# Mutational analysis of an antibody Fv against a Paenibacillus conserved domain protein

The target was a conserved domain protein from an unclassified Paenibacillus.

Target sequence: MRTEGSKAISASTEEANMVQSERPLMTLEETAEFLNLTEYQVKNIISSENALREQYGSEVGTLFPYIVVQHEIYVSKMGLISWLEDATRDRREY

Starting Fv, numbered sequentially along each chain: VH: EVQLQQSGAELVKPGASVKLSCKASGYTFTNYIMYWVKQRPGQGPEWIGEIFTRKALTKFNEKFKSKATLTVDKSSSTAYIQLSSLTSEDSAVYYCSSQNYLQLDNGLDQYWGQGTTLTVSS VL: DVVMTQTPKFLLVSAGDRVTITCKASQSVSDDLAWYQQKPGQSPKLLIYYASNRYTGVPDRFTGSGYGTDFTFTISAVQAEDLAVYFCQQLYSPPYTFGGGTKLEIK

Computed backbone of the complex, before any changes:
């Protein structure tokens, strides 16, 4: 157990897991690390799917689950898990 | 090796219908758009339309919208074009062409079939 | 429909010559323009996409340039194997129209 005067006190493992599990959005950097991809590759997935939706409309299937807040990309962790299931079932190539 | 193998030459009478096939191998069929192109002798090609293979969504050149029907069979990795109410104007070589749609920044892959000659003759 | 006007329709050149083919679009197609080679009895083969990007395996002597309405395709030093018809195609607005073609012959 760390003292308050030497380092920031770390959360217990249970509290750390609870904080982690309650974060619904990931940054682009966190998303890339989670997927074992580069940030460029994640942006490429997003731009490719946006182009496809623009060409064929909403019937193209499950899209990478991002939003933009103040010009920054954030990715829904729950949506990403669902997207991974669909993308792997489709054997999508980016 | 990637291959688009098209069905053999057809000789048909005016007023009939014909269904031409394009069987894909060597790549993941549902990750590519299948295009169809008509080419009459001595003329430039004409884009007929395309099909997004995963969902069978189509786009057509308006000129061909009542002439051509595009379908796919994902289980056999085969695309089809059906041409109806045939006239001599439909005599041409018909090509299928496949192009990836999810790898725009990672490079373009484009493949062509060998073509199917359609002759409409009374 | 976007009309692609391709010139010239025919070229007879010597090996080693520089060849220039142009396509003009009736309205802007941005950089969504491709160039194809079609040898006798064969299907078209992609050479250039997005106006200037060489397709995989295409020799450096083939180049493309342009944006908007005016596009140029160049073979810097023609070889005997380049005997073909060449086409442009715009991919900006359906229907994705082709140029009329340029037949290239080598003396």
């Amino acid at each position: 157990m760390r003292t308050e005067g030497s380092k920031a006190i770390s959360a217990s493992t249970e509290e750390a897991n609870m904080v982690q599990s309650e974060r619904p959005l990931m940054t682009l950097e966190e998303t890339a690390e989670f997927l074992n991809l580069t940030e460029y590759q994640v942006k490429n997935i997003i731009s490719s799917e946006n182009a496809l939706r623009e060409q064929y409309g909403s019937e193209v299937g499950t899209l990478f689950p991002y939003i933009v807040v103040q010009h920054e990309i954030y990715v829904s962790k729950m949506g990403l898990i669902s997207w991974l299931e669909d993308a792997t079932r489709d054997r999508r190539e980016y | 090796e990637v291959q688009l193998q098209q069905s053999g030459a057809e000789l048909v009478k005016p007023g009939a219908s014909v269904k031409l096939s394009c069987k894909a191998s060597g790549y993941t069929f549902t990750n590519y758009i299948m295009y169809w192109v008509k080419q009459r002798p001595g003329q430039g090609p004409e884009w007929i339309g395309e099909i997004f293979t995963r969902k069978a969504l189509t786009k057509f050149n308006e000129k061909f919208k009542s002439k051509a029907t595009l379908t796919v069979d994902k289980s056999s990795s085969t695309a089809y074009i059906q041409l109806s109410s045939l006239t001599s104007e439909d005599s041409a070589v018909y090509y299928c062409s496949s192009q990836n749609y999810l790898q725009l920044d990672n490079g373009l892959d484009q493949y062509w079939g060998q073509g199917t000659t359609l002759t409409v003759s009374s | 429909d976007v009309v692609m006007t391709q010139t010239p329709k025919f070229l007879l050149v010597s090996a080693g010559d520089r060849v220039t083919i142009t396509c003009k679009a009736s309205q802007s197609v941005s950089d969504d323009l491709a160039w194809y080679q079609q040898k006798p009895g064969q299907s078209p083969k992609l050479l250039i996409y997005y106006a200037s990007n060489r397709y995989t395996g295409v020799p450096d002597r083939f180049t493309g340039s342009g944006y908007g309405t005016d596009f140029t395709f160049t073979i810097s030093a023609v070889q005997a194997e380049d005997l073909a018809v060449y086409f442009c195609q715009q991919l900006y607005s359906p229907p994705y129209t082709f140029g009329g073609g340029t037949k290239l012959e080598i003396k």

All structures and mutational effects described here were computed, and none was measured experimentally.

## CDR-H3 and CDR-H2

Mutant 1 combined VH T53P in CDR-H2 with VH L102P and Q103F in CDR-H3, and ranked far below the starting design. VH L102 had packed against target S48 and Y94, and VH Q103 against target E93 and Y94, while VH T53 made no lasting contact. The mutant could not be placed reliably. The prolines may have distorted the loops, but no mutation could be blamed individually.

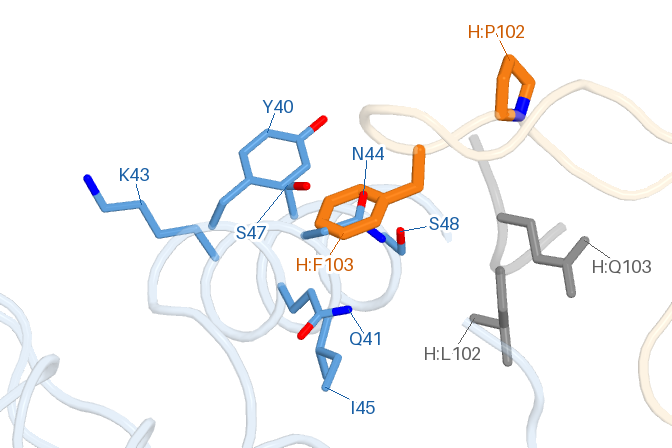
VH Q103F and L102P overlaid on the earlier pose near target N44, S47 and S48, with old side chains gray, new ones orange and target residues blue. The close-ups each come from a single predicted structure, whose polar contacts are dashed; the discussion ignores those that don't recur across predictions.

Mutant 2, VH D105F, left predicted affinity essentially unchanged. The aspartate had only grazed target Y40, N44 and S47. Phenylalanine lay against target Q41 and formed a backbone-to-backbone hydrogen bond with target Y94, with no evident net benefit.

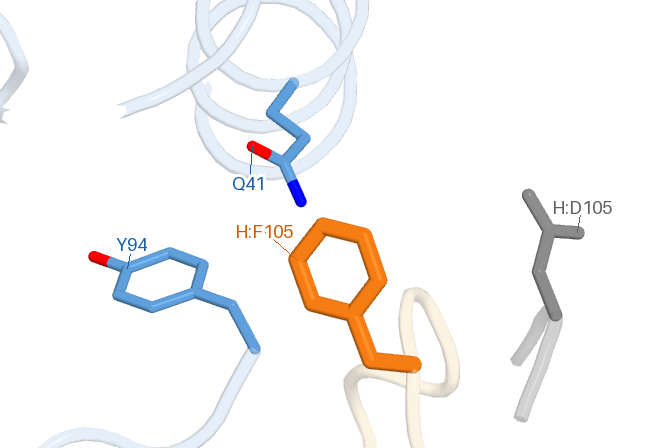
VH D105F with target Q41 and Y94, the old binder overlaid on the new pose.

With VH K59F in CDR-H2, mutant 3 underperformed severely in silico. The lysine had rested against target Y56, and no dependable pose emerged without it. A rigid ring may fit poorly where a flexible, charged side chain had been.

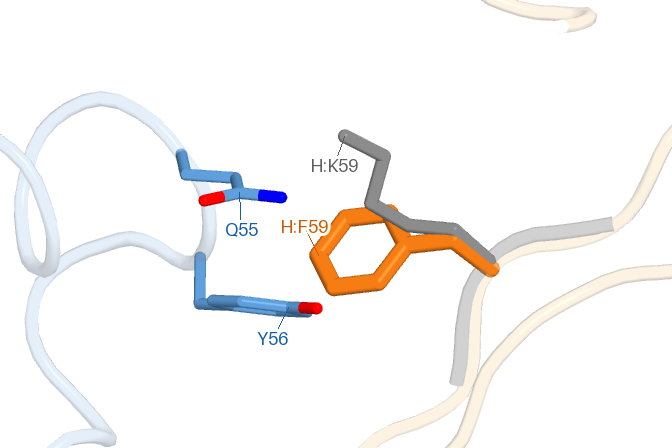
VH K59F overlaid on the earlier pose, beside target Q55 and Y56.

## CDR-L3 and the VH loops

Mutant 4 carried VL Y96R in CDR-L3, and the modelled interface improved. Whereas tyrosine had made no persistent contact, arginine hydrogen-bonded to target Q55, plausibly because its long side chain brought a donor within reach of the amide. VH K59 also gained packing and a hydrogen bond to the backbone at target Q55, and VH R54 bonded to the backbone of target V60. This mutant became the working design.

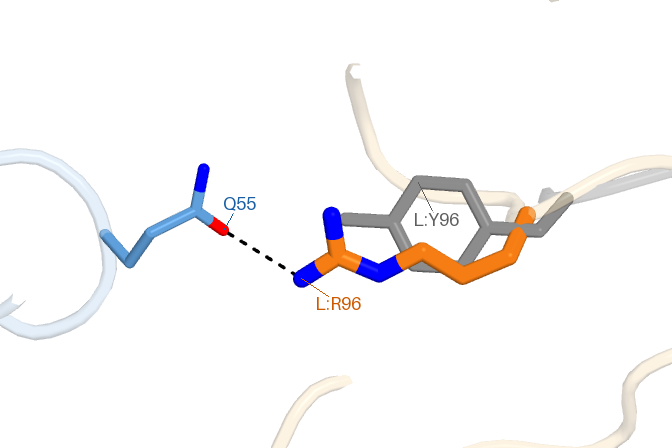
VL Y96R beside target Q55.

Mutant 5 added VH F29S and M34I in CDR-H1 together with VH T53P, and ranked lower than the working design. None of the replaced residues had steadily contacted the target, and VH S29 only brushed target E93. The pose shifted, however: VH N31 lost its hydrogen bonds to the backbone of target R91 and E93, and VH Y101 moved from target L52 to A51. The replaced residues may have supported loop shape.

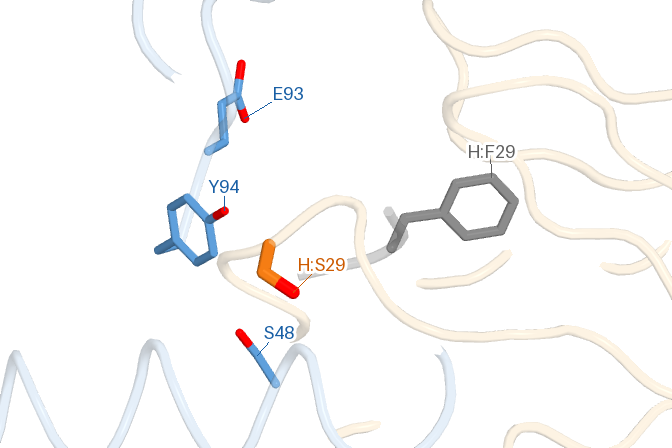
VH F29S with target S48, E93 and Y94, the old binder overlaid on the new pose.

Predicted affinity was far lower for mutant 6, which carried VH I33L, R54K and L102M. Previously VH I33 had packed against target Y56, VH L102 against target S48 and Y94, and VH R54 had formed a salt bridge with target D90. Although each mutation was conservative, no reliable pose was obtained, leaving the cause unresolved.

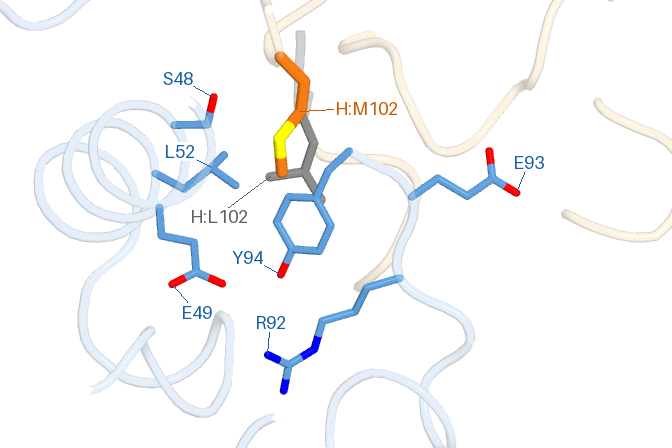
VH L102M near target S48, L52 and Y94.

## The loops facing target Y40 to V60

Mutant 7, VH L104H with D105L in CDR-H3, outperformed the working design in silico. In that design VH D105 had hydrogen-bonded to and leaned against target Y40. Leucine gave up the bond but packed against both Y40 and N44, suggesting that this helical surface accepted a nonpolar neighbor. VH L104 had skimmed target S48, and histidine made no stable contact. Both mutations were carried forward, their contributions unseparated.

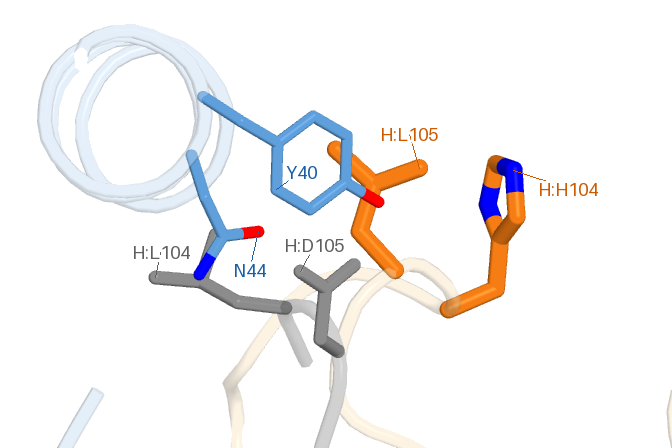
VH D105L and L104H with target Y40 and N44, the old binder overlaid on the new pose.

Mutant 8 introduced VH E50D in CDR-H2 with VH N100D and L105F in CDR-H3, and predicted affinity was higher. VH E50 had by then been bonding only to target Y56, whereas the shorter aspartate hydrogen-bonded to both Q55 and Y56, apparently placing its carboxylate better. VH position 100 had no steady contact before or after, and VH F105 scarcely reached target Y40. Meanwhile VH Y101 gained packing against target S48, and VH H104 against target N44. All three mutations entered the working design.

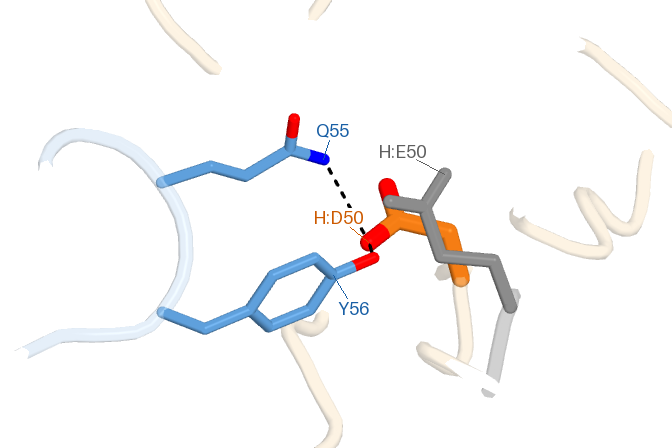
VH E50D beside target Q55 and Y56.

In mutant 9, VH D50E and F52W were combined with VL R96L, and the modelled interface deteriorated sharply. VH F52 had sat against target L52, Y56 and V60, VH D50 had bonded to target Q55 and Y56, and VL R96 had retained only slight contact with target Q55. Larger side chains may have crowded target Y56, but there was no trustworthy pose to confirm this.

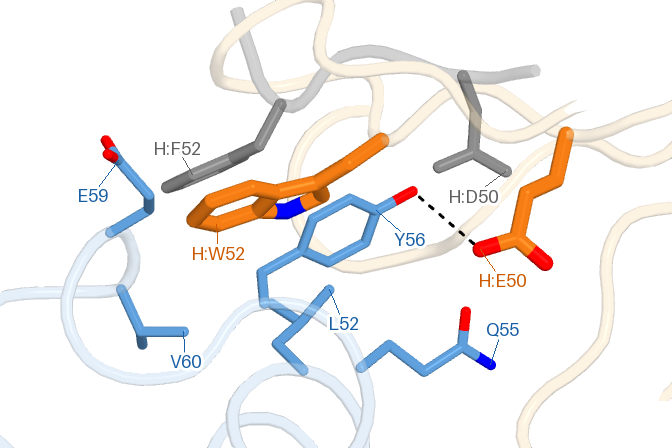
VH F52W and D50E with target L52, Q55, Y56 and V60.

Mutant 10, VH I33E in CDR-H1 with VH F105M, ranked far lower. Glutamate kept the isoleucine's packing against target Y56 and added a hydrogen bond, while methionine lost the marginal contact with target Y40. VH Y101 no longer packed against target S48, nor VH Q103 against target S47 and S48. These losses, or the cost of burying a charge, may have outweighed the new bond.

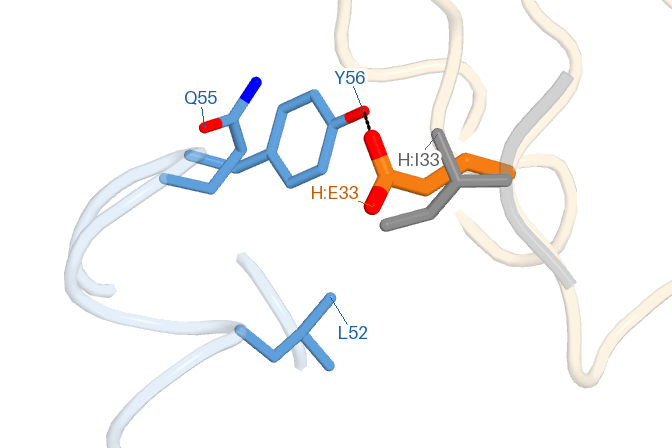
VH I33E near target L52, Q55 and Y56.

Carrying VH T30S, Y35Q and F52Y, mutant 11 underperformed in silico by a wide margin. VH Y52 preserved the contacts with target L52, Y56 and V60, and VH S30 still grazed target D90, but VH Q35 lost the tyrosine's faint contact with target Q55. Packing by VH Y101 and Q103 around target S47 and S48 was again lost, so the harm may have been indirect.

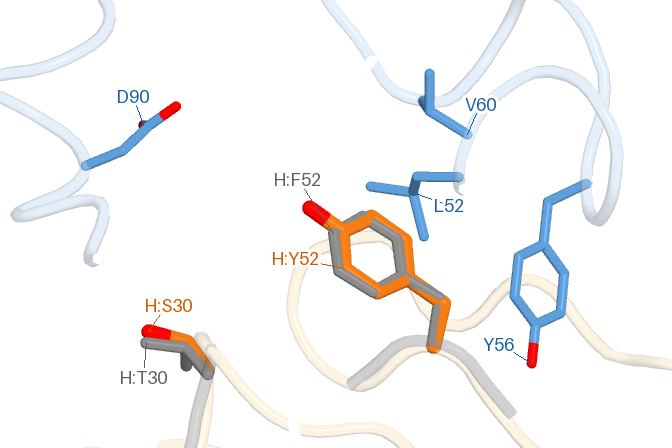
VH F52Y and T30S with target L52, Y56, V60 and D90.

The single mutation VH Y101Q in CDR-H3 gave mutant 12 a lower predicted affinity. Tyrosine had covered target S48 and L52, whereas glutamine merely brushed target Q55. VH Q103 also lost its packing against target S47 and its backbone hydrogen bond to target S48. The ring probably supplied a broad surface that glutamine could not replace.

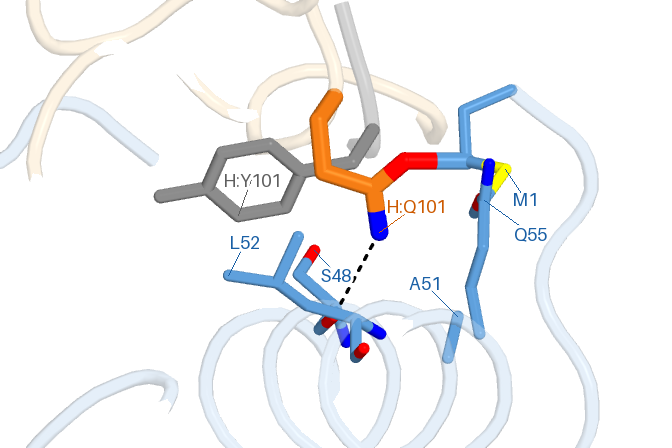
VH Y101Q near target S48, A51, L52 and Q55.

Mutant 13 reverted two positions, VH D50E and H104L, and ranked lower. Glutamate kept the hydrogen bond to target Y56 but not that to Q55, and leucine packed against target S48 instead of N44. VH Y101 and Q103 lost contacts around target S47 and S48.

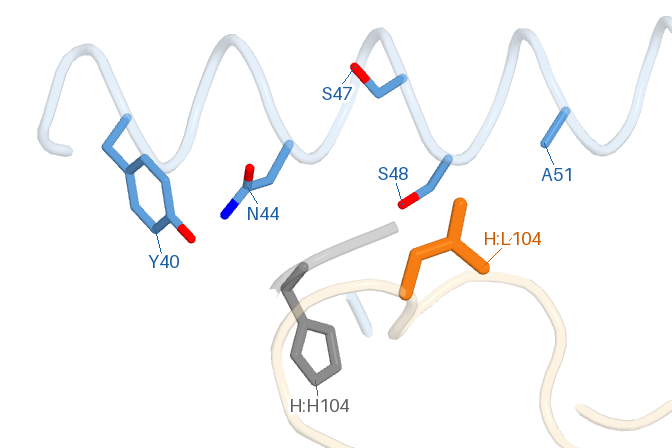
VH H104L near target N44, S47 and S48.

With VH D50E alone, in mutant 14, the modelled interface deteriorated greatly. The hydrogen bond from this position to target Q55 disappeared, and renewed contacts between VH K59 and target Q55 did not compensate. Because the charge was unchanged, side-chain length appeared decisive in this background. The contacts did not clearly explain why the loss was milder alongside VH H104L.

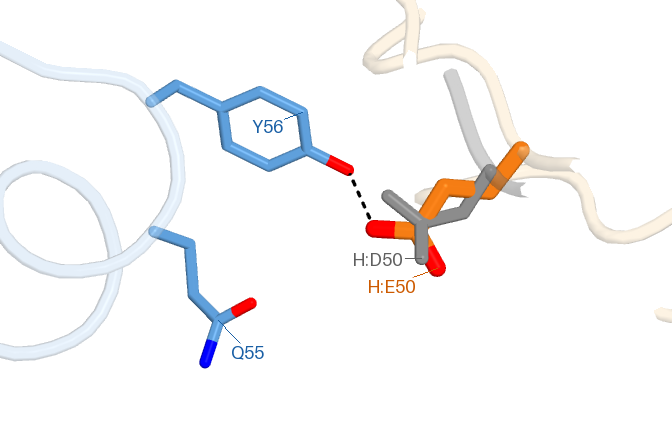
VH D50E beside target Q55 and Y56.

## Around the rim of the interface

Mutant 15, VH T58D in CDR-H2 with VH H104Y, ranked about level with the working design and was not retained. Histidine had packed only against target N44. Tyrosine spanned target Y40, N44 and S47, hydrogen-bonding to S47 and, through its backbone, to Y40 and N44. VH position 58 still grazed target Y56, but VH K59 lost its packing there, possibly offsetting the gains.

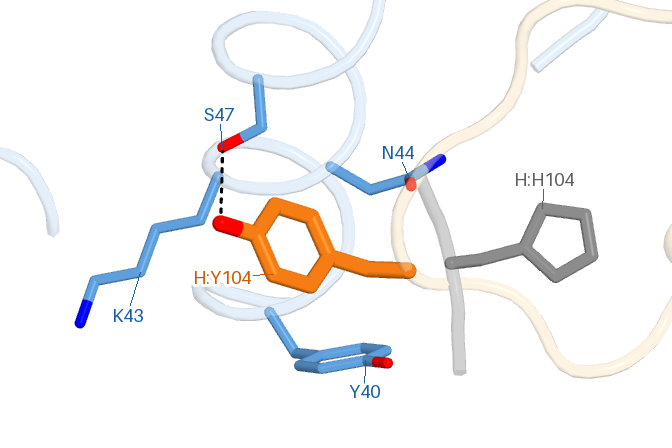
VH H104Y with target Y40, K43, N44 and S47.

Mutant 16 combined VH T28S and Y35R in CDR-H1 with VH K55R in CDR-H2, and underperformed in silico. VH R55 kept the lysine's packing against target V60 and added a hydrogen bond to the backbone of target E59. However, VH S28 lost the threonine's bond to target E93, VH R35 lacked steady contact, and VH Y101 and Q103 lost packing around target S47 and S48. These losses plausibly dominated.

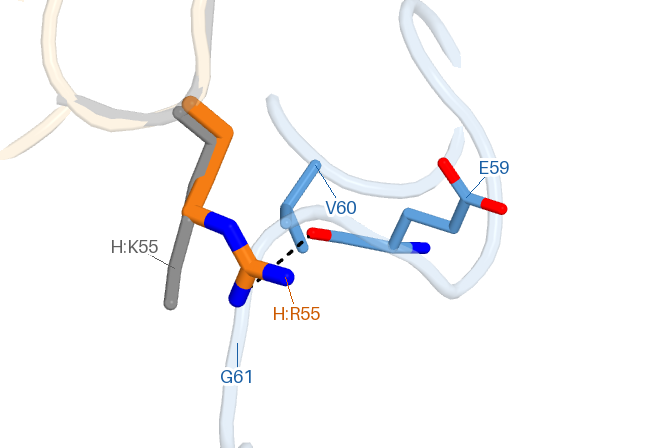
VH K55R near target E59, V60 and G61.

## The interface as a whole

Mutant 8 was the best design overall, differing from the start by VH E50D, N100D, L104H and D105F and by VL Y96R. It ranked far higher than the starting Fv, and its interface was predicted with moderate confidence.

Final sequence: VH: EVQLQQSGAELVKPGASVKLSCKASGYTFTNYIMYWVKQRPGQGPEWIGDIFTRKALTKFNEKFKSKATLTVDKSSSTAYIQLSSLTSEDSAVYYCSSQDYLQHFNGLDQYWGQGTTLTVSS VL: DVVMTQTPKFLLVSAGDRVTITCKASQSVSDDLAWYQQKPGQSPKLLIYYASNRYTGVPDRFTGSGYGTDFTFTISAVQAEDLAVYFCQQLYSPPRTFGGGTKLEIK

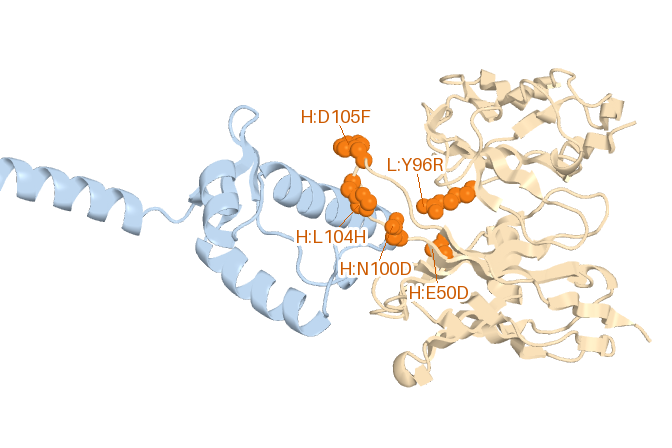
The final complex, with the target pale blue, the binder pale orange and side chains that differ from the start as orange spheres.

The predictions favored a binder that surrounded target L52, Y56 and V60 with nonpolar side chains, here VH I33, F52 and L57, and offered hydrogen bonds to target Q55 and Y56. Single mutations most directly supported a short acid at VH 50, tyrosine at VH 101, lysine over phenylalanine at VH 59, and arginine over tyrosine at VL 96. The models also favored keeping VH T28 and N31 bonded to the target R91–E93 loop, and VH Y101 and Q103 against the helix around target S48. VH 104 and 105 tolerated more varied chemistry.

Changes to avoid, by these predictions, were lengthening the acid at VH 50, removing the ring at VH 101 and adding one at VH 59. Loop prolines, a charge at VH 33, larger rings at VH 52 and replacements at VH 35 or 102 were also disfavored, though only tested in combinations. An extra hydrogen bond did not rescue mutants that lost the packing around target S47 and S48.